The target is a winged helix-turn-helix transcriptional regulator from Bacillota.

Target sequence: MSGDEAGVNNGDDIRDDSDTDIEANSKKILNAISAEPKATQKRLAEATGLSTRTISREIKNLRDSGIICRIGSDRSGFWKINNCKG

Starting nanobody, numbered sequentially along the chain: QVQLVESGGGLVQAGGSLRLSCAASGNLFFVKNMGWYRQTPGSQRELVATIEVILGNFAGNTNYVDSVKGRFTISGDNAKNTVYLQMSSLKPEDTAVYYCNLVSYKVRPGREYNYWGQGTQVTVSS

Modelled complex:
Amino acid sequence: MSGDEAGVNNGDDIRDDSDTDIEANSKKILNAISAEPKATQKRLAEATGLSTRTISREIKNLRDSGIICRIGSDRSGFWKINNCKG
Amino acid sequence: QVQLVESGGGLVQAGGSLRLSCAASGNLFFVKNMGWYRQTPGSQRELVATIEVILGNFAGNTNYVDSVKGRFTISGDNAKNTVYLQMSSLKPEDTAVYYCNLVSYKVRPGREYNYWGQGTQVTVSS
Repeated sequence: MSGDEAGVNNGDDIRDDSDTDIEANSKKILNAISAEPKATQKRLAEATGLSTRTISREIKNLRDSGIICRIGSDRSGFWKINNCKG
Repeated sequence: QVQLVESGGGLVQAGGSLRLSCAASGNLFFVKNMGWYRQTPGSQRELVATIEVILGNFAGNTNYVDSVKGRFTISGDNAKNTVYLQMSSLKPEDTAVYYCNLVSYKVRPGREYNYWGQGTQVTVSS
């Protein structure tokens, strides 16, 4: 595998099955957002089948990472995926 | 776990055209963008063009360095997970090794990662 500094991103050597579940949950949430950009977190929980606690945590992680952003309010706005700072 | 394979480089006369390809193997769902950089000996890699990736699709904005605007076009083929750089009106100063780049993220720990291809030589003769 090629990468910057000719290395790979295997420096995070801790393997945890919860990381695979986090990616699966993020995919469900992102797909639901793509289908319903105006969805509230409550609606995302319904659409994905994930608990409201999981939705809240994963949304925070996705927002903090810059992967999604909420344009407008949580109740009446919409989600944007990627490129949130532009 | 993304691997990038570039192709399409070679020798071409000034004014000519080449099309570079970069095939990505692996999951592009968490990819933010792909692009092309180039490097001449003794210099750092410099940006040529980028294309946004949204949930695995090449559907977003493109960006170019000023020196290639109007001559180079970046595009993608979602079915093949492949990005292209169509280079037209080539000049000797375009001679360089061209590298495919991919920027992805992991939600936990919230980190971006850069992946690079091995490079493909483009040589433009006068």

All structures and effects on binding described here were computed, not measured.

## L55P and Y105R

The first variant changed the nanobody's Leu55, which lay in CDR2 against the target's Leu30 and Ile81, and Tyr105, which rested in CDR3 on the target's Ile67. The result was a large predicted loss, with no reliable pose. Both changes disturbed hydrophobic contacts, so either could have been responsible.

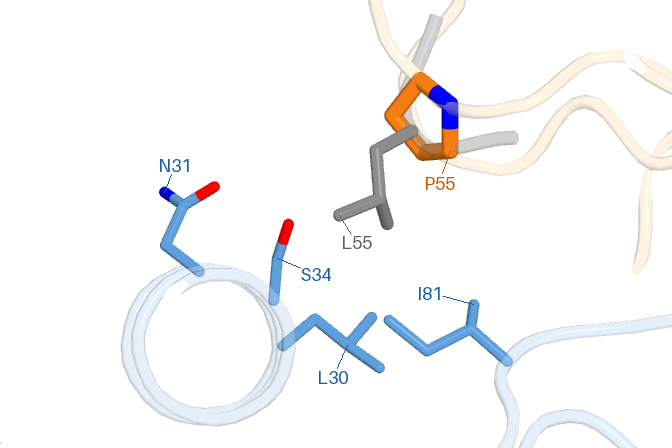
L55P laid onto the earlier pose near the target's Leu30 and Ile81, with the old side chain gray, the new one orange and target residues blue. Only one of the repeated predictions is pictured each time, with dashes for its possible hydrogen bonds; a bond that most other predictions lack is treated as absent in the text.

## I54F

The starting design remained the current lead, and I54F enlarged a CDR2 side chain that touched the target's Ile81. This variant came out behind in the prediction. Phe54 still reached Ile81, but the pose shifted, perhaps to accommodate the rigid ring.

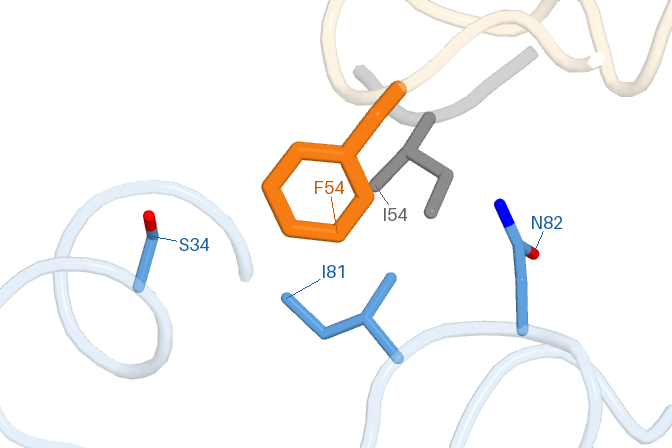
I54F beside the target's Ser34, Ile81 and Asn82.

## Y105P

Y105P put proline in place of the CDR3 tyrosine that leaned on the target's Ile67. The predicted effect was strongly negative, and the nanobody could not be placed with confidence. Proline has little reach and restricts the backbone, which may have both removed the contact and bent the loop.

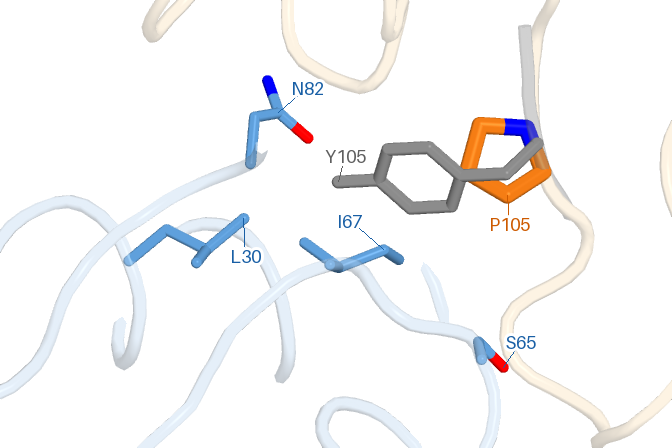
Y105P with the target's Ser65, Ile67 and Asn82.

## L55F and N114K

Leu55, the nanobody's contact with Leu30 and Ile81, became phenylalanine, while Asn114, a CDR3 residue with no lasting target contact, became lysine. The pair was predicted to be very damaging, leaving no dependable pose. Crowding at position 55 seems the likelier cause, though neither change was tested alone.

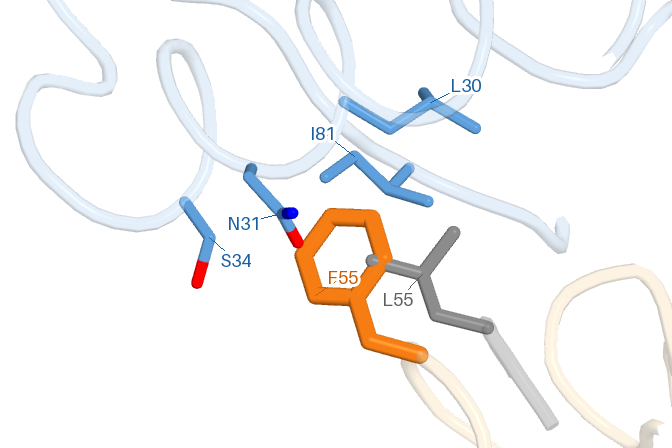
L55F near the target's Leu30, Asn31, Ser34 and Ile81.

## F30P and R111H

In CDR1, Phe30 lay along a target helix, touching Glu23, Ser26, Lys27 and Leu30; Arg111 in CDR3 had no steady partner. With F30P and R111H, the variant fell far behind in the prediction. No trustworthy pose emerged, plausibly because proline could not cover the surface that the aromatic ring had.

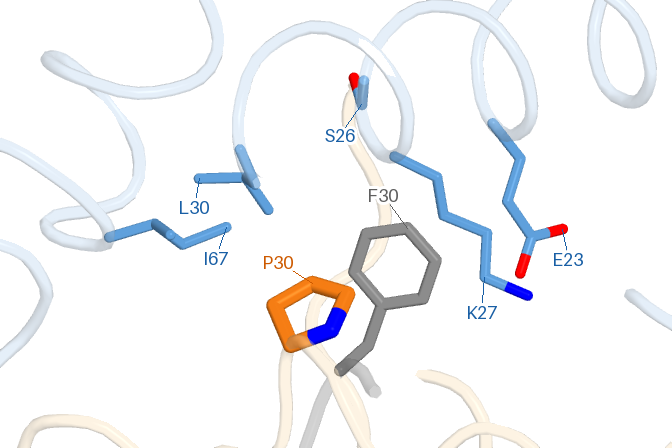
F30P beside the target's Glu23, Ser26, Lys27 and Leu30.

## F29E

F29E placed a negative charge in CDR1, where the ring had met the target's Lys27, Leu30 and Asn31. A large predicted loss followed, and the pose became uncertain. Although glutamate might have paired with Lys27, this site appears to favor nonpolar packing against Leu30 and the lysine's hydrocarbon stem.

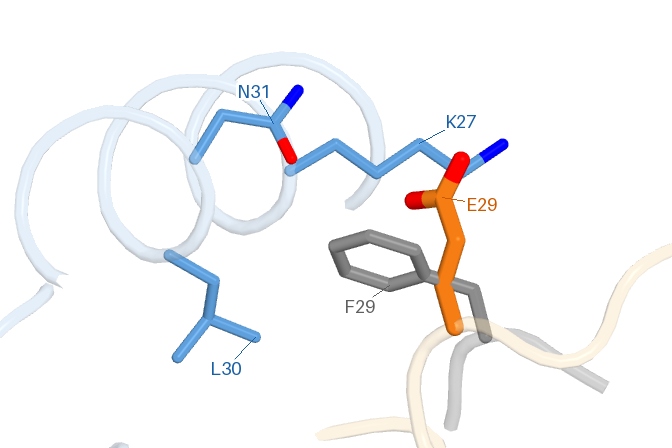
F29E facing the target's Lys27, Leu30 and Asn31.

## V53H

Val53 in CDR2 hydrogen-bonded through its backbone to the target's Asn82. The predicted effect of V53H was negative, with no convincing placement of the nanobody. Histidine has the same backbone groups, so the contacts do not explain this; it may have altered the loop's shape.

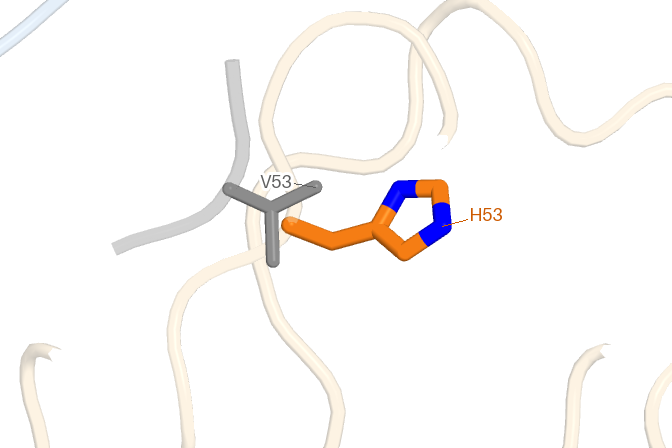
V53H, with no target residue close enough to be drawn.

## F29V and G110I

F29V shrank the nanobody side chain facing Lys27, Leu30 and Asn31, and G110I enlarged a CDR3 residue that only grazed the target's Ser65. Together they were predicted to be highly damaging, and no reliable complex emerged. Valine may have been too short, or isoleucine may have strained the loop.

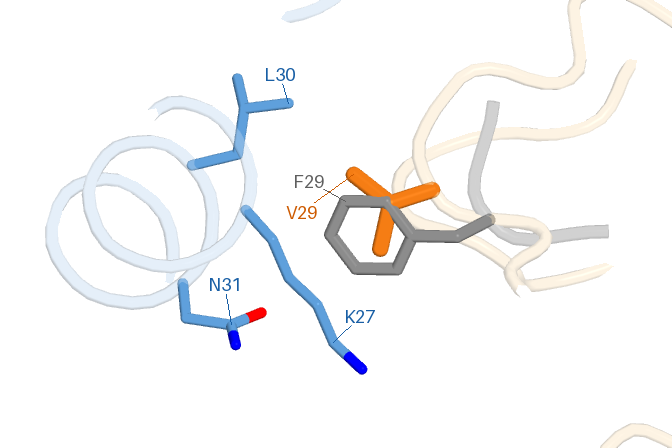
F29V near the target's Lys27, Leu30 and Asn31.

## Y105H and Y113L

This variant swapped two CDR3 tyrosines: Tyr105, on the target's Ile67, and Tyr113, which made no consistent contact. The changes were predicted to be tolerated, with no clear gain, so the current lead stayed.

His105 still touched Ile67 and Leu113 remained uninvolved. In a shifted pose, the nanobody's Val107 left Asn61 and Leu62, the backbones of Val107 and Arg108 bonded to Ser65, and Pro109 met Asp64. These gains and losses may have canceled out.

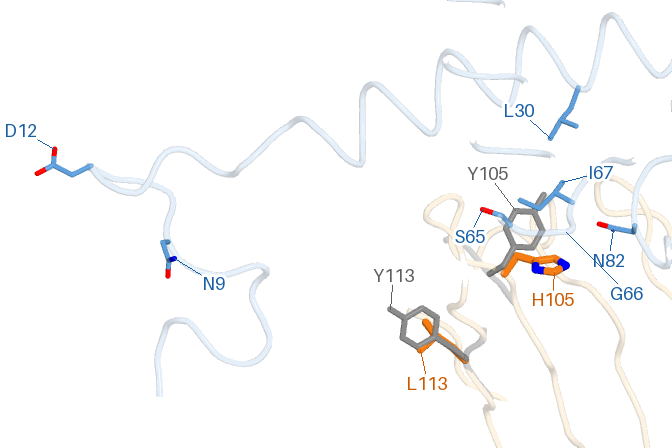
Y105H and Y113L, with target residues including Ser65, Gly66, Ile67 and Asn82.

## G110P and R111G

Next came neighboring CDR3 changes at Gly110, which brushed the target's Ser65, and Arg111, which had no regular partner. The variant came out ahead in the prediction and became the current lead.

Pro110 settled against Asp64 and Ser65, while Gly111 lightly touched Ser65. The pose shifted, and the nanobody's Tyr105 gained contact with Gly66 and Asn82, including a hydrogen bond to the latter. Stiff proline beside flexible glycine may have set a better turn, but their contributions could not be separated.

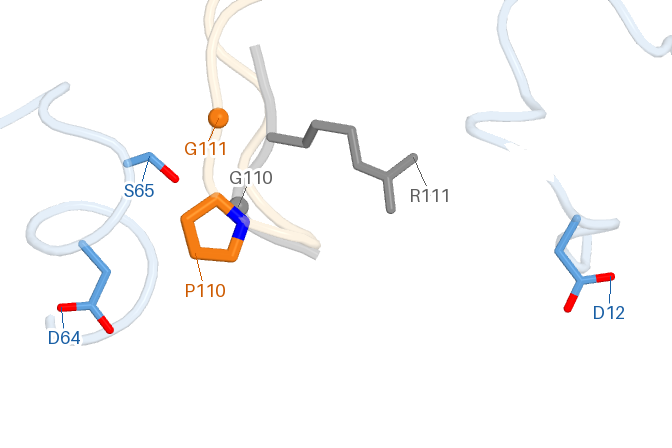
G110P and R111G near the target's Asp64 and Ser65.

## F29Y and P110D

On this new lead, F29Y added a hydroxyl to the ring touching the target's Lys27 and Leu30, and P110D replaced the proline against Asp64 and Ser65. The predicted loss was large, and the pose was no longer dependable. Aspartate could have been repelled by Asp64, and the hydroxyl may have been costly to bury.

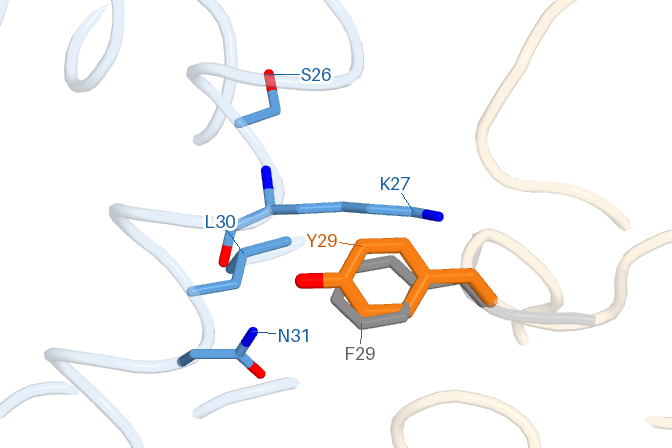
F29Y laid onto the earlier pose by the target's Ser26, Lys27, Leu30 and Asn31.

## Y105R and K106R

The nanobody's Tyr105 now touched Ser65, Gly66, Ile67 and Asn82, hydrogen-bonding to Asn82 and the Gly66 backbone, while the Lys106 backbone bonded to Ser65. Changing both to arginine had a negative predicted effect.

Arg105 kept the hydrogen bonds but packed against only Gly66 and Ile67. Arg106 lost its bond and merely skimmed the target's Asp19 and Ser65. Either reduction could account for the result.

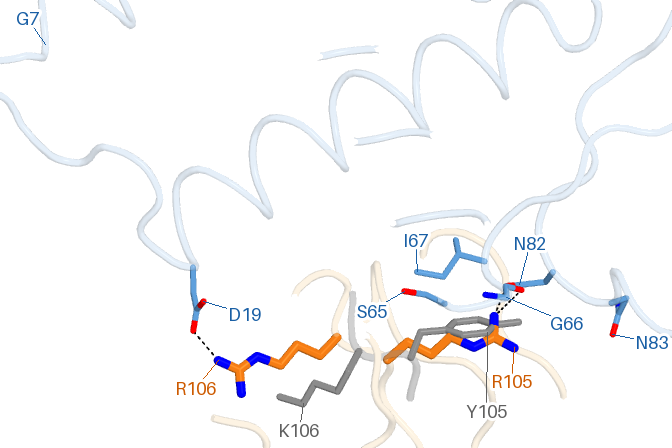
Y105R and K106R with the target's Asp19, Ser65, Gly66, Ile67 and Asn82.

## F29W and Y105L

F29W enlarged the CDR1 ring on the target's Lys27 and Leu30, while Y105L removed the CDR3 ring spanning Ser65 to Ile67 and Asn82. This pairing came out far behind in the prediction.

Trp29 kept the same partners, but Leu105 held only Ile67. Elsewhere, the nanobody's Phe30 reached Ile67 and its Val31 backbone bonded to Asn82. These additions apparently could not offset the lost tyrosine contacts, or possibly the bulk of tryptophan.

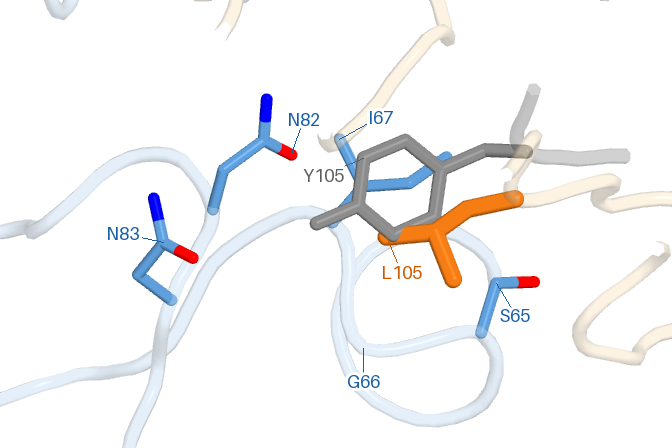
Y105L among the target's Ser65, Gly66, Ile67 and Asn82.

## Y105K and P110H

Here lysine replaced Tyr105, with its hydrogen bonds to the target's Gly66 and Asn82, and histidine replaced Pro110, which sat against Asp64 and Ser65. The outcome was a predicted loss. Lys105 retained only Ile67, and His110 made glancing contact with Asn61, Asp64 and Ser65, suggesting a looser CDR3 fit.

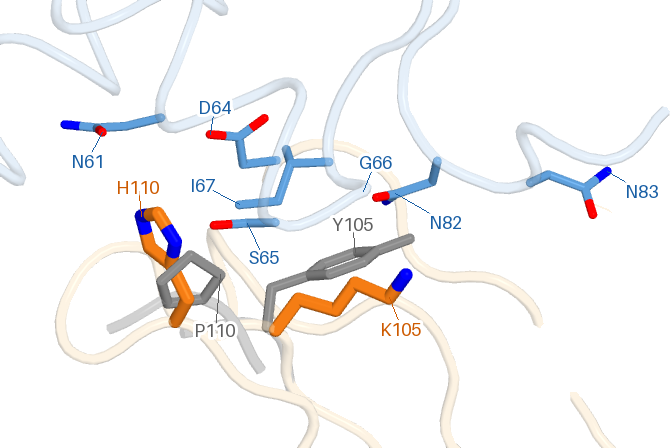
Y105K and P110H with the target's Asn61, Asp64, Ser65, Ile67 and Asn82.

## G111L

G111L added a side chain where CDR3 just brushed the target's Ser65. The predicted effect was neutral, and the change was not kept.

Leu111 found no steady partner. The nanobody's Val107 gained Ile67, while Tyr105 lost its packing against Gly66, Lys106 its bond to Ser65, and Pro110 its contact with Asp64. Glycine therefore seemed dispensable here.

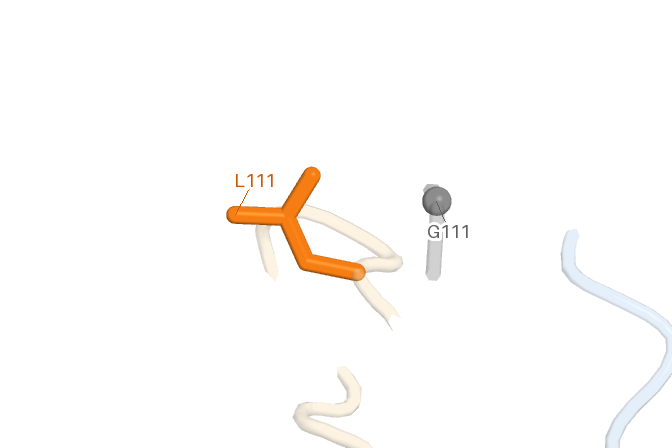
G111L, with no target residue near enough to be shown.

## V107L and R108L

In CDR3, Val107 touched the target's Leu62 and bonded through its backbone to Ser65. Arg108 lay against Ile22 and formed a salt bridge with Glu58, but also sat near the positively charged Arg57. Changing both to leucine was predicted to be advantageous, and this variant became the current lead.

Both leucines contacted Ile22, and the Leu107 backbone bonded to Asn61. Hydrophobic cover for Ile22 and relief from charge repulsion may together have outweighed the lost salt bridge.

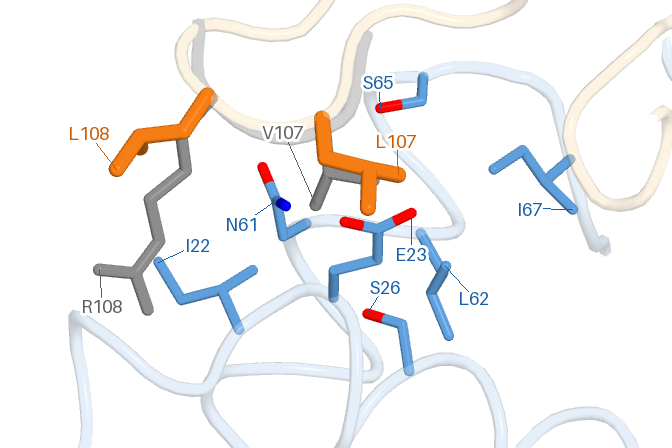
V107L and R108L near the target's Ile22, Asn61, Leu62 and Ser65.

## K106T

K106T shortened and neutralized a CDR3 residue whose backbone bonded to the target's Ser65. It gave a predicted gain and was kept.

Thr106 itself only grazed Ser65, but the nanobody's Lys32 backbone gained a bond to Asn82, and Pro110 reached Asn61. The benefit was probably indirect, with threonine helping the loops settle.

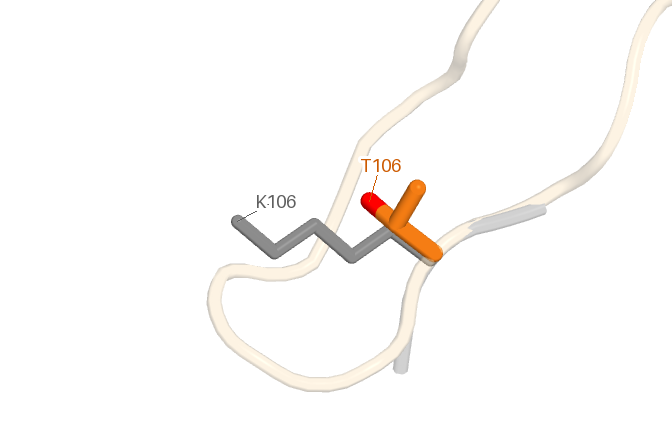
K106T, with the old binder laid onto the new pose and no target residue close enough to be drawn.

## What the predictions favor

The best design carried K106T, V107L, R108L, G110P and R111G, all in CDR3. It came out far ahead of the start in the prediction, with a confidently modeled interface.

Final sequence: QVQLVESGGGLVQAGGSLRLSCAASGNLFFVKNMGWYRQTPGSQRELVATIEVILGNFAGNTNYVDSVKGRFTISGDNAKNTVYLQMSSLKPEDTAVYYCNLVSYTLLPPGEYNYWGQGTQVTVSS

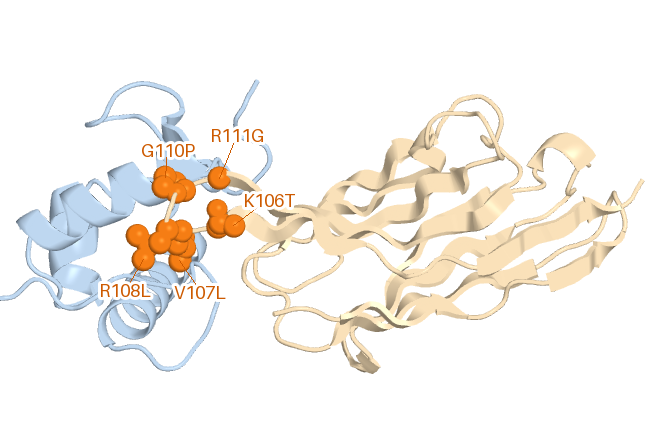
The final complex, with the target pale blue, the binder pale orange and side chains that differ from the start as orange spheres.

The predictions favor keeping the nanobody's Phe29 and Phe30 against the target helix around Lys27 and Leu30, and Leu55 between Leu30 and Ile81. Every variant that altered these residues brought a large predicted loss, although only F29E was tested alone. Around the target's Asn82 and Asn83, the final model relied on hydrogen bonds from Glu52 and the backbones of Lys32 and Val53. Larger rings at binder positions 53 and 54 were disfavored.

In CDR3, the predictions favor tyrosine at 105, combining a ring against Ile67 with a hydrogen bond to Asn82; histidine was tolerated in an earlier pose. They also favor threonine over lysine at 106, leucines at 107 and 108 to cover Ile22, and proline at 110 against Asn61, Asp64 and Ser65, with some latitude at 111. The substitutions to avoid are charge at 29 and proline at 105 and, less certainly, proline at 30 or 55, long positive side chains at 105, and a negative charge facing the target's Asp64.